# Interface edits in a minibinder against a DUF4468 domain-containing protein

Target, a DUF4468 domain-containing protein from Cytophagaceae: MKFITCILLMMSLATVEGLAQSHPTVSVVRMQTLLQQTSDTAKVYVPEKQYAVQINQWIIPLDETTLMDWKKQDGAYAVQFFLQKGTAITMEQDPGFRRAYGEVKLASKQACQEFIRLFDRLRVERKRS

Starting minibinder, 63 residues: MKKEDLTPEEQKEGEKLVKKHKPDYKKRDKSDDEFVYLGFYEMALSRFKSPKIAKYFIAELEQ

The two are predicted to dock like this:
């Protein structure tokens, strides 16, 4: 109670209400579940101190500059991320790494559409935090 | 890259993509055009597996 409560003192006042917010959101859990249909090891979480979502090693900005589409190519489906402005996809372990484009494989058209909806929902949820 | 260098099918798919994404491209931060260009280009390249269609897409976005 104790050490965590003291470190979470700010979170303690907001934490009674905000414990649901400090947990992985439904959006994050469902995004991970969708990715795991095509990759057993896929992980999705929100890195500390960033308005971003991390998918495996890639850190993808949540702000409005991250544009999304989806594709079907050769029987496979993917959500595409590309940037409207000079923000970048980055890597936790390599701060100099920057990419203008990324994609994640998904199992179906419906999975792609749902993933995009969940990403948009996460934008709203994280902006209020 | 000129439009008539594409097959009719390539033109149709490229036009669809342009219609969908041109508004966002026009709102871009022009101070970092090269990086934004790369993102839109790579998106189209990955979708069509064709540098020809990807270049056409960018050219149409810029009009």
């Amino acid at each position: 109670m104790k050490f965590i409560t003291c470190i979470l003192l700010m979170m303690s006042l907001a934490t009674v209400e905000g414990l649901a917010q400090s947990h992985p959101t439904v959006s994050v859990v469902r995004m991970q579940t969708l990715l795991q249909q095509t990759s057993d090891t896929a992980k999705v979480y929100v890195p500390e101190k960033q308005y971003a979502v991390q998918i495996n090693q890639w850190i993808i900005p949540l702000d409005e500059t991250t544009l999304m589409d989806w594709k079907k190519q050769d029987g496979a489906y993917a959500v595409q991320f590309f940037l409207q402005k000079g923000t970048a996809i980055t890597m936790e372990q390599d701060p100099g790494f920057r990419r203008a484009y990324g994609e994640v494989k998904l199992a179906s058209k419906q999975a792609c559409q749902e993933f995009i909806r969940l990403f948009d929902r996460l934008r709203v949820e994280r902006k209020r935090s | 890259m000129k439009k008539e260098d594409l097959t009719p099918e390539e033109q149709k798919e490229g036009e669809k993509l342009v219609k969908k994404h041109k508004p966002d491209y026009k709102k871009r931060d022009k101070s970092d055009d090269e990086f934004v260009y790369l993102g839109f280009y790579e998106m189209a390249l990955s979708r069509f597996k064709s540098p020809k269609i990807a270049k056409y897409f960018i050219a149409e976005l810029e009009q």

The site spans several target strands and their adjoining loops. On the strands, target L67, F82 and Y101 offer nonpolar surface alongside the charged D69, K71 and E103. The target loops contribute Q84 to A88 and R98 to A100. The binder engages this surface mainly through helix 1, helix 2 and the loop between them.

All structures here are computer models, and the effects on binding are predicted from them rather than measured. Each mutant is made from and compared with the template, the best design up to that point.

## 1. Mutant D32A

D32A is predicted to stabilize binding. In the binder loop, D32 rests against target G86, whereas alanine only grazes target K85 and G86. No contact is gained, so the benefit may come from removing a carboxylate that is partly shielded from water without a bonding partner. D32A enters the template.

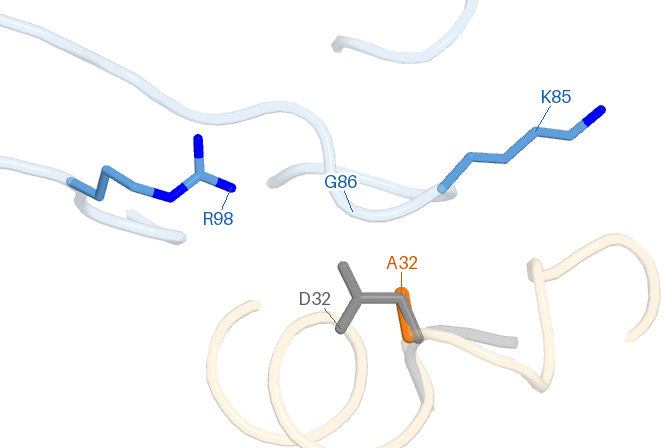
D32A near target K85, G86 and R98, with the old side chain in gray, the new one in orange and target residues in blue. The close-ups each come from a single predicted structure, whose polar contacts are dashed; some don't hold up in repeat predictions, and the text doesn't count them.

## 2. Mutant H21W

Bearing H21W, the binder is predicted to bind far less strongly. H21, in binder helix 1, hydrogen-bonds to target D69 and lies against D69 and F82. The larger indole may be hard to accommodate in this template, but the mutant cannot be placed reliably enough to tell. The template is unchanged.

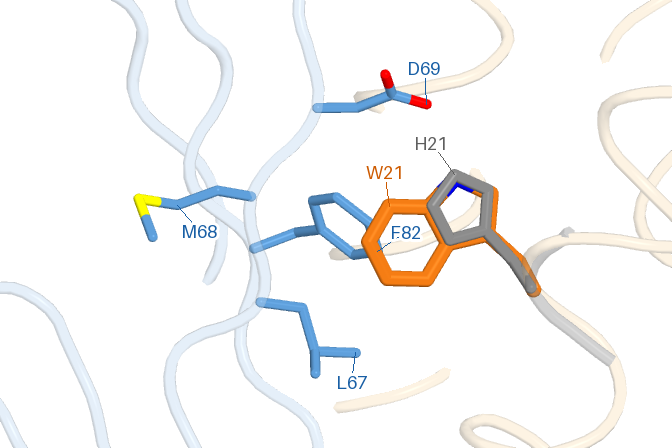
H21W overlaid on the template pose, with target L67, M68, D69 and F82.

## 3. Mutant F35E

F35E loosens the predicted hold on the target. F35, in binder helix 2, nestles among target G86, A88, R98, R99 and A100. Glutamate only brushes G86, R98 and A100, and binder L38 also loses contact with target A100. A negative charge near target R98 apparently cannot replace the packing of the ring. F35 stays.

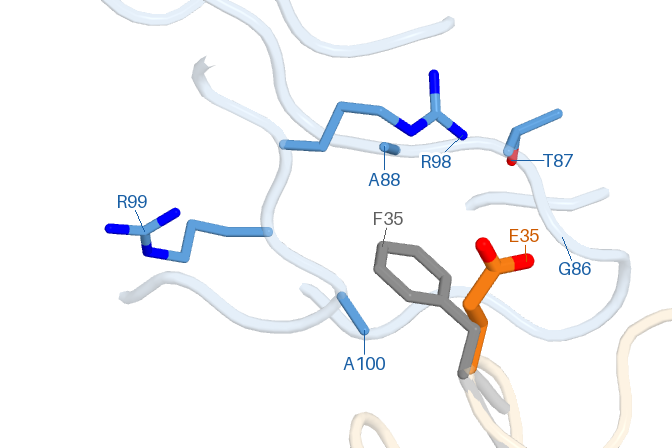
F35E with target G86, T87, A88, R98, R99 and A100.

## 4. Mutant H21W/L38E

H21W/L38E is expected to leave the binder binding more tightly. Binder W21 preserves the hydrogen bond to target D69 and the packing on D69 and F82, and extends to target L67 and M68. In binder helix 2, E38 contacts target A100 as leucine did. Binder D24 gains a hydrogen bond to target Q84, while binder K20 stops packing against target D69.

Only L38E separates this mutant from mutant 2, so it appears to make the tryptophan favorable, although its own contact does not show how. Both edits enter the template.

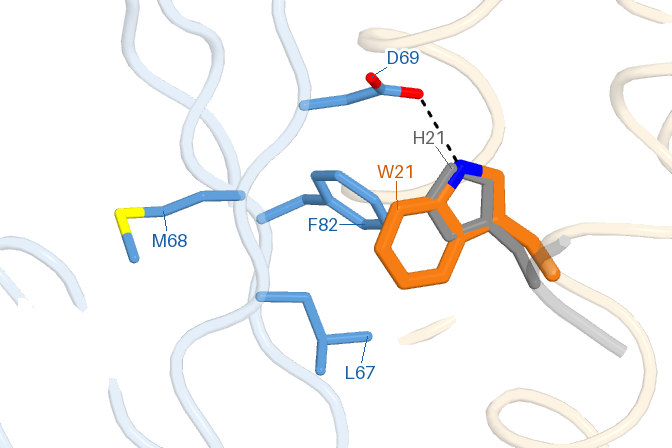
H21W with target L67, M68, D69 and F82.

## 5. Mutant W21V/D24Y

The computed verdict on W21V/D24Y is strongly destabilizing for binding. In binder helix 1, valine removes the broad indole surface, and tyrosine replaces an aspartate that touches target L67 and hydrogen-bonds to target Q84. No dependable binding mode emerges, and either edit could be responsible. Neither is kept.

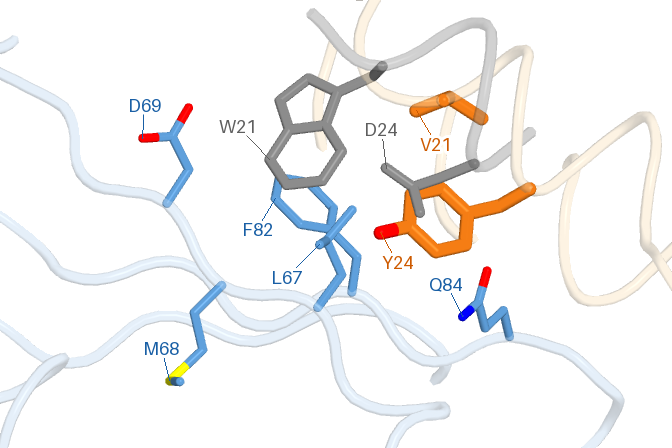
W21V/D24Y with target L67, M68, D69, F82 and Q84.

## 6. Mutant D29W/E42I

With D29W/E42I, the binder is modelled as binding much more weakly. In the template, binder loop residue D29 lies against target K85, and E42 of binder helix 2 against target Y101. Both acids become hydrophobic, possibly costing an attraction to K85, but the mutant's placement is uncertain and the effects cannot be separated. The template stands.

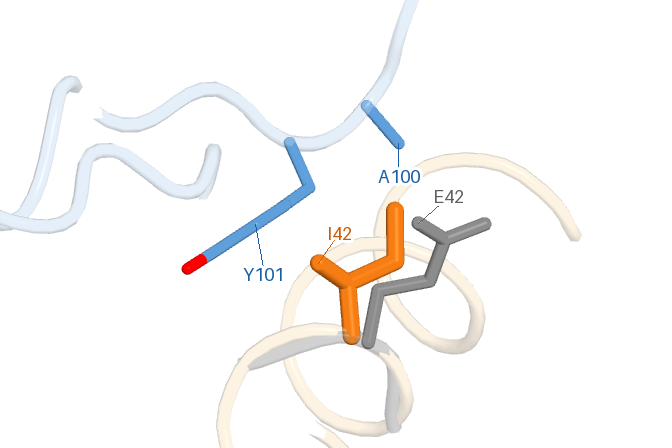
E42I overlaid on the template pose, with target A100 and Y101.

## 7. Mutant E15D

E15D leaves the predicted hold about as it was. Neither acid makes lasting contact with the target from this position in binder helix 1, and the charge is conserved, consistent with little effect. The edit is not adopted here.

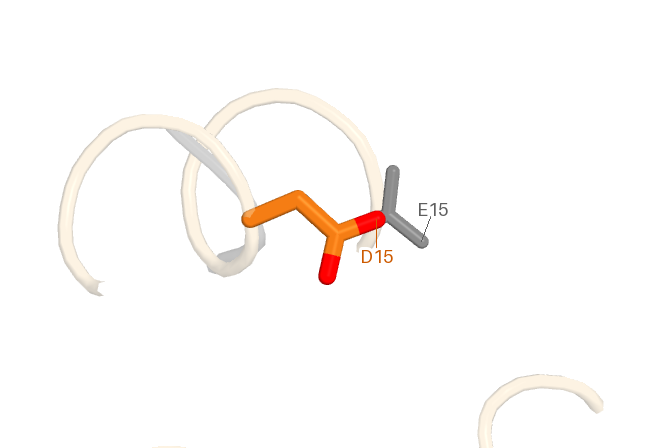
E15D, with no target residue near enough to draw.

## 8. Mutant D29S/A32L

D29S/A32L is expected to leave the binder binding far less tightly. Both edits fall in the binder loop, where D29 meets target K85 and A32 skims target K85 and G86. Lost charge or added bulk could disturb this approach, but there is no reliable model of the new contacts. Both edits are dropped.

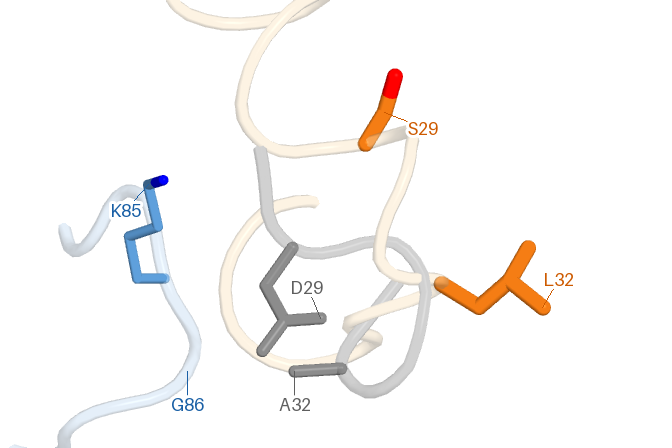
D29S/A32L overlaid on the template pose, with target K85 and G86.

## 9. Mutant R47Q

R47Q is predicted to destabilize binding severely. From binder helix 2, R47 forms a salt bridge with target D69 and hydrogen-bonds to target Q80 and the W70 backbone. The shorter, neutral glutamine has only a backbone hydrogen bond with target Q73. Contacts also shift elsewhere, with binder W21 losing its hydrogen bond to target D69 and binder D29 gaining a backbone bond to target Q84. The arginine thus seems to help position the whole binder, and it is retained.

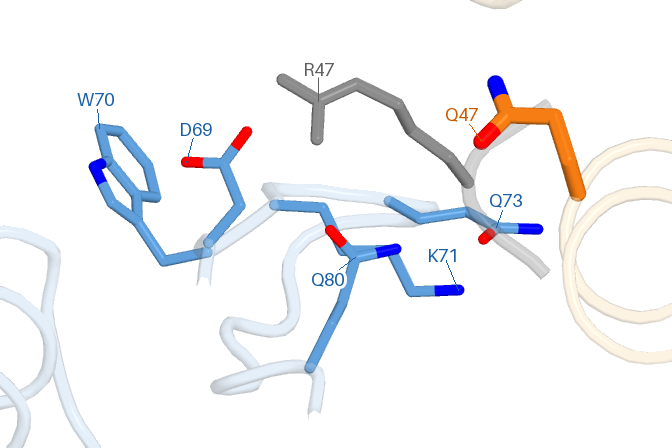
R47Q with target D69, W70, K71, Q73 and Q80.

## 10. Mutant V36A

Carrying V36A, the binder is predicted to bind less strongly. V36, in binder helix 2, sits against target Q84 and K85, whereas alanine scarcely reaches Q84. Binder F40 gains contact with target Q84, but binder D24 loses a hydrogen bond to it, and binder F35 parts from target G86 and A88. The branched valine probably helps seat the binder on this loop. V36 stays.

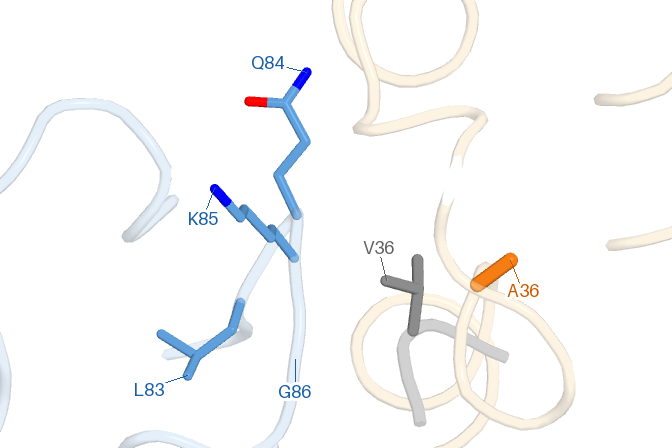
V36A with target L83, Q84, K85 and G86.

## 11. Mutant G39I/S46T

G39I/S46T makes the computed hold much looser. In binder helix 2, G39 lies just within reach of target F82, A100 and Y101, while S46 hydrogen-bonds to target K71, Y101 and E103. Isoleucine may crowd the target, or the threonine methyl may upset the polar network. Without a trustworthy pose or single edits, the cause remains open. Neither edit is kept.

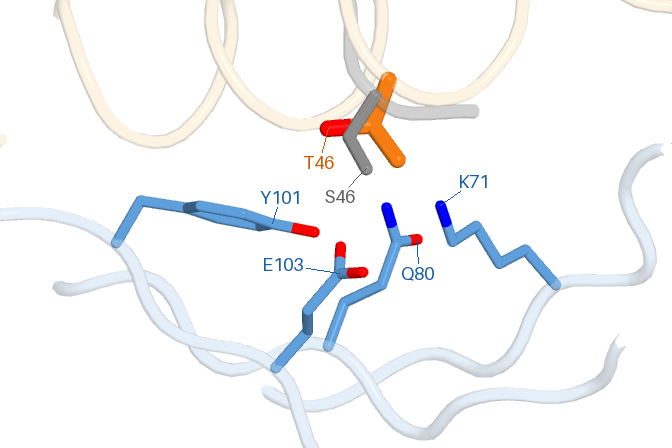
S46T overlaid on the template pose, with target K71, Q80, Y101 and E103.

## 12. Mutant R28Y

R28Y is expected to leave binding much weaker. Binder loop residue R28 hardly meets target Q84, whereas tyrosine hydrogen-bonds to it and lies against both Q84 and K85. However, binder D24 loses its hydrogen bonds to target Q84, and binder D29 loses contact with target K85. The ring appears to displace interactions worth more than those it adds. The template is unchanged.

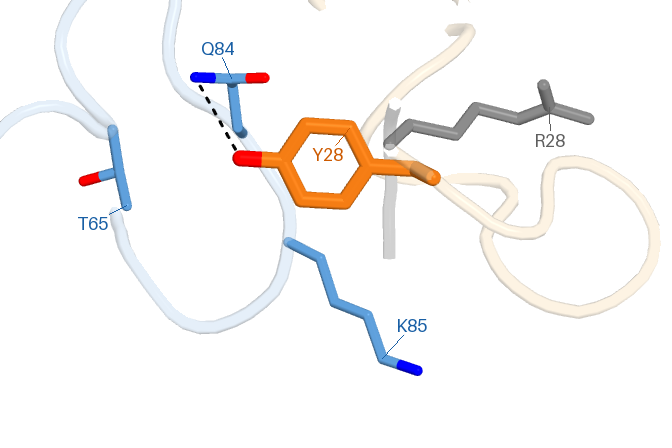
R28Y with target T65, Q84 and K85.

## 13. Mutant F35M

For F35M, the prediction is a large destabilization of binding. Methionine keeps binder position 35 hydrophobic, but the mutant finds no convincing placement. The target loops around A88 and R98 may need the flat, rigid shape of phenylalanine as well as its hydrophobicity. The edit is discarded.

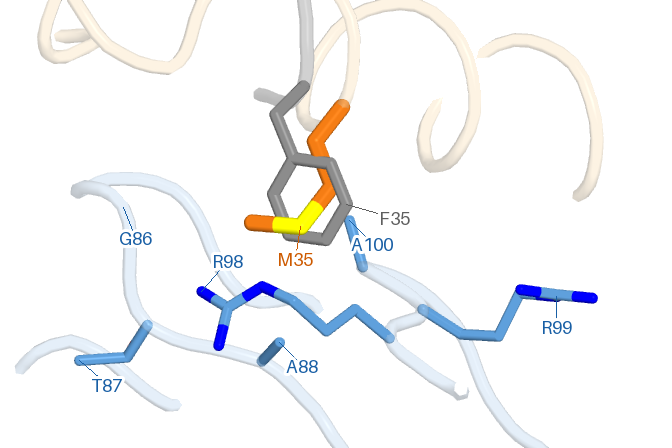
F35M with target G86, T87, A88, R98, R99 and A100.

## 14. Mutant F35Y/E42L

Bearing F35Y/E42L, the binder is predicted to bind far less strongly. Binder L42 still lies against target Y101, but binder Y35 has no persistent contact with the target. Binder D24 also loses its hydrogen bonds to target Q84, and binder V36 its contact with target K85. The added hydroxyl may fit poorly where phenylalanine sat, although E42L could contribute. Neither edit is carried forward.

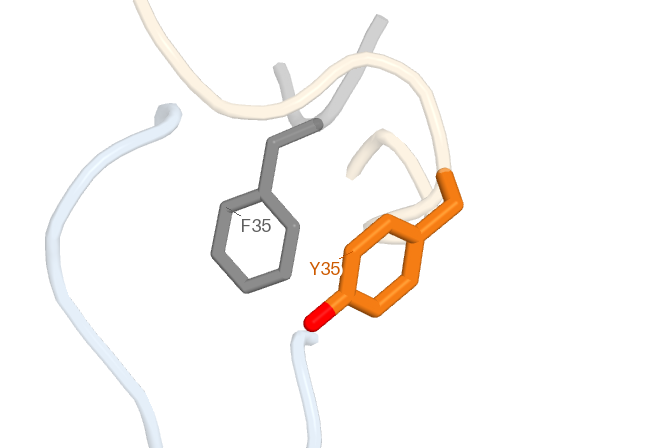
F35Y, with the template binder overlaid on the new pose and no target residue near enough to draw.

## 15. Mutant E15D/D33E

E15D/D33E tightens the predicted hold. Binder positions 15, in helix 1, and 33, in helix 2, make no sustained target contact before or after, so contacts do not explain the gain. Because E15D alone is about neutral, the benefit probably comes from D33E or from the combination. Both edits enter the template.

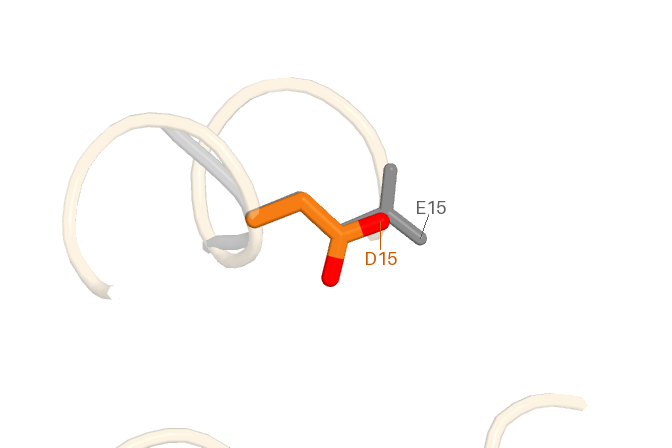
E15D, with no target residue within drawing range.

## 16. Mutant F35V

F35V is expected to leave the binder binding far less tightly. The short valine probably cannot span the surface that binder F35 covers, from target G86 and A88 across to R98, R99 and A100, although its contacts cannot be modelled with confidence. F35 is retained.

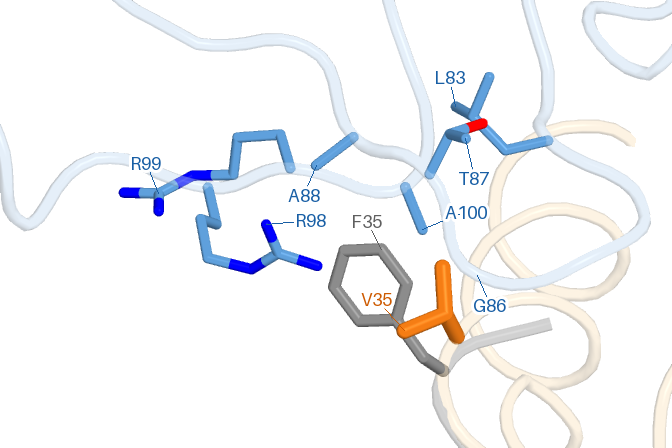
F35V overlaid on the template pose, with target L83, G86, T87, A88, R98, R99 and A100.

## Final design

The best design carries E15D/H21W/D32A/D33E/L38E. Its interface is modelled with confidence, and its predicted binding is far better than that of the starting binder.

Final sequence: MKKEDLTPEEQKEGDKLVKKWKPDYKKRDKSAEEFVYEGFYEMALSRFKSPKIAKYFIAELEQ

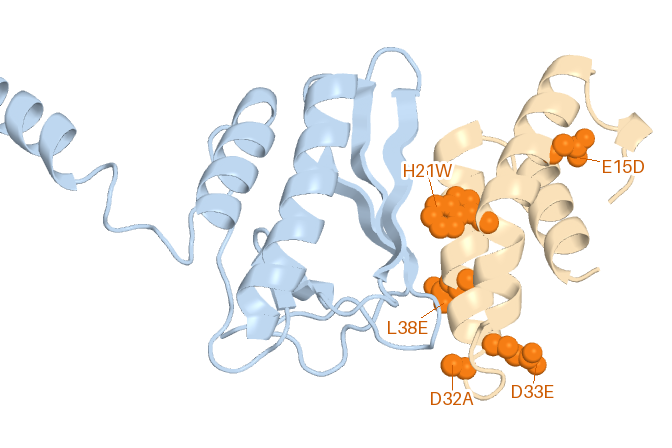
The final complex, with the target in pale blue, the binder in pale orange and side chains that differ from the start as orange spheres.

## What this target wants from a binder

The predictions favor phenylalanine at binder position 35 against the target loops, valine at 36 beside target Q84 and K85, and arginine at 47 to engage target D69, W70 and Q80. Tryptophan at binder position 21 covers target L67 and F82, but is favored only together with E38. Alanine is preferred to aspartate at binder position 32, and the D15/E33 pair helps without steady target contact.

Binder D24, D29, G39, E42 and S46 are best preserved, although each is edited only alongside another position. Binder F40 and M43 supply nonpolar packing around target F82 and remain untested. The predictions disfavor every tested replacement of binder F35, the shortening of V36 or R47, and new bulk at binder position 28 that costs existing contacts with target Q84 and K85.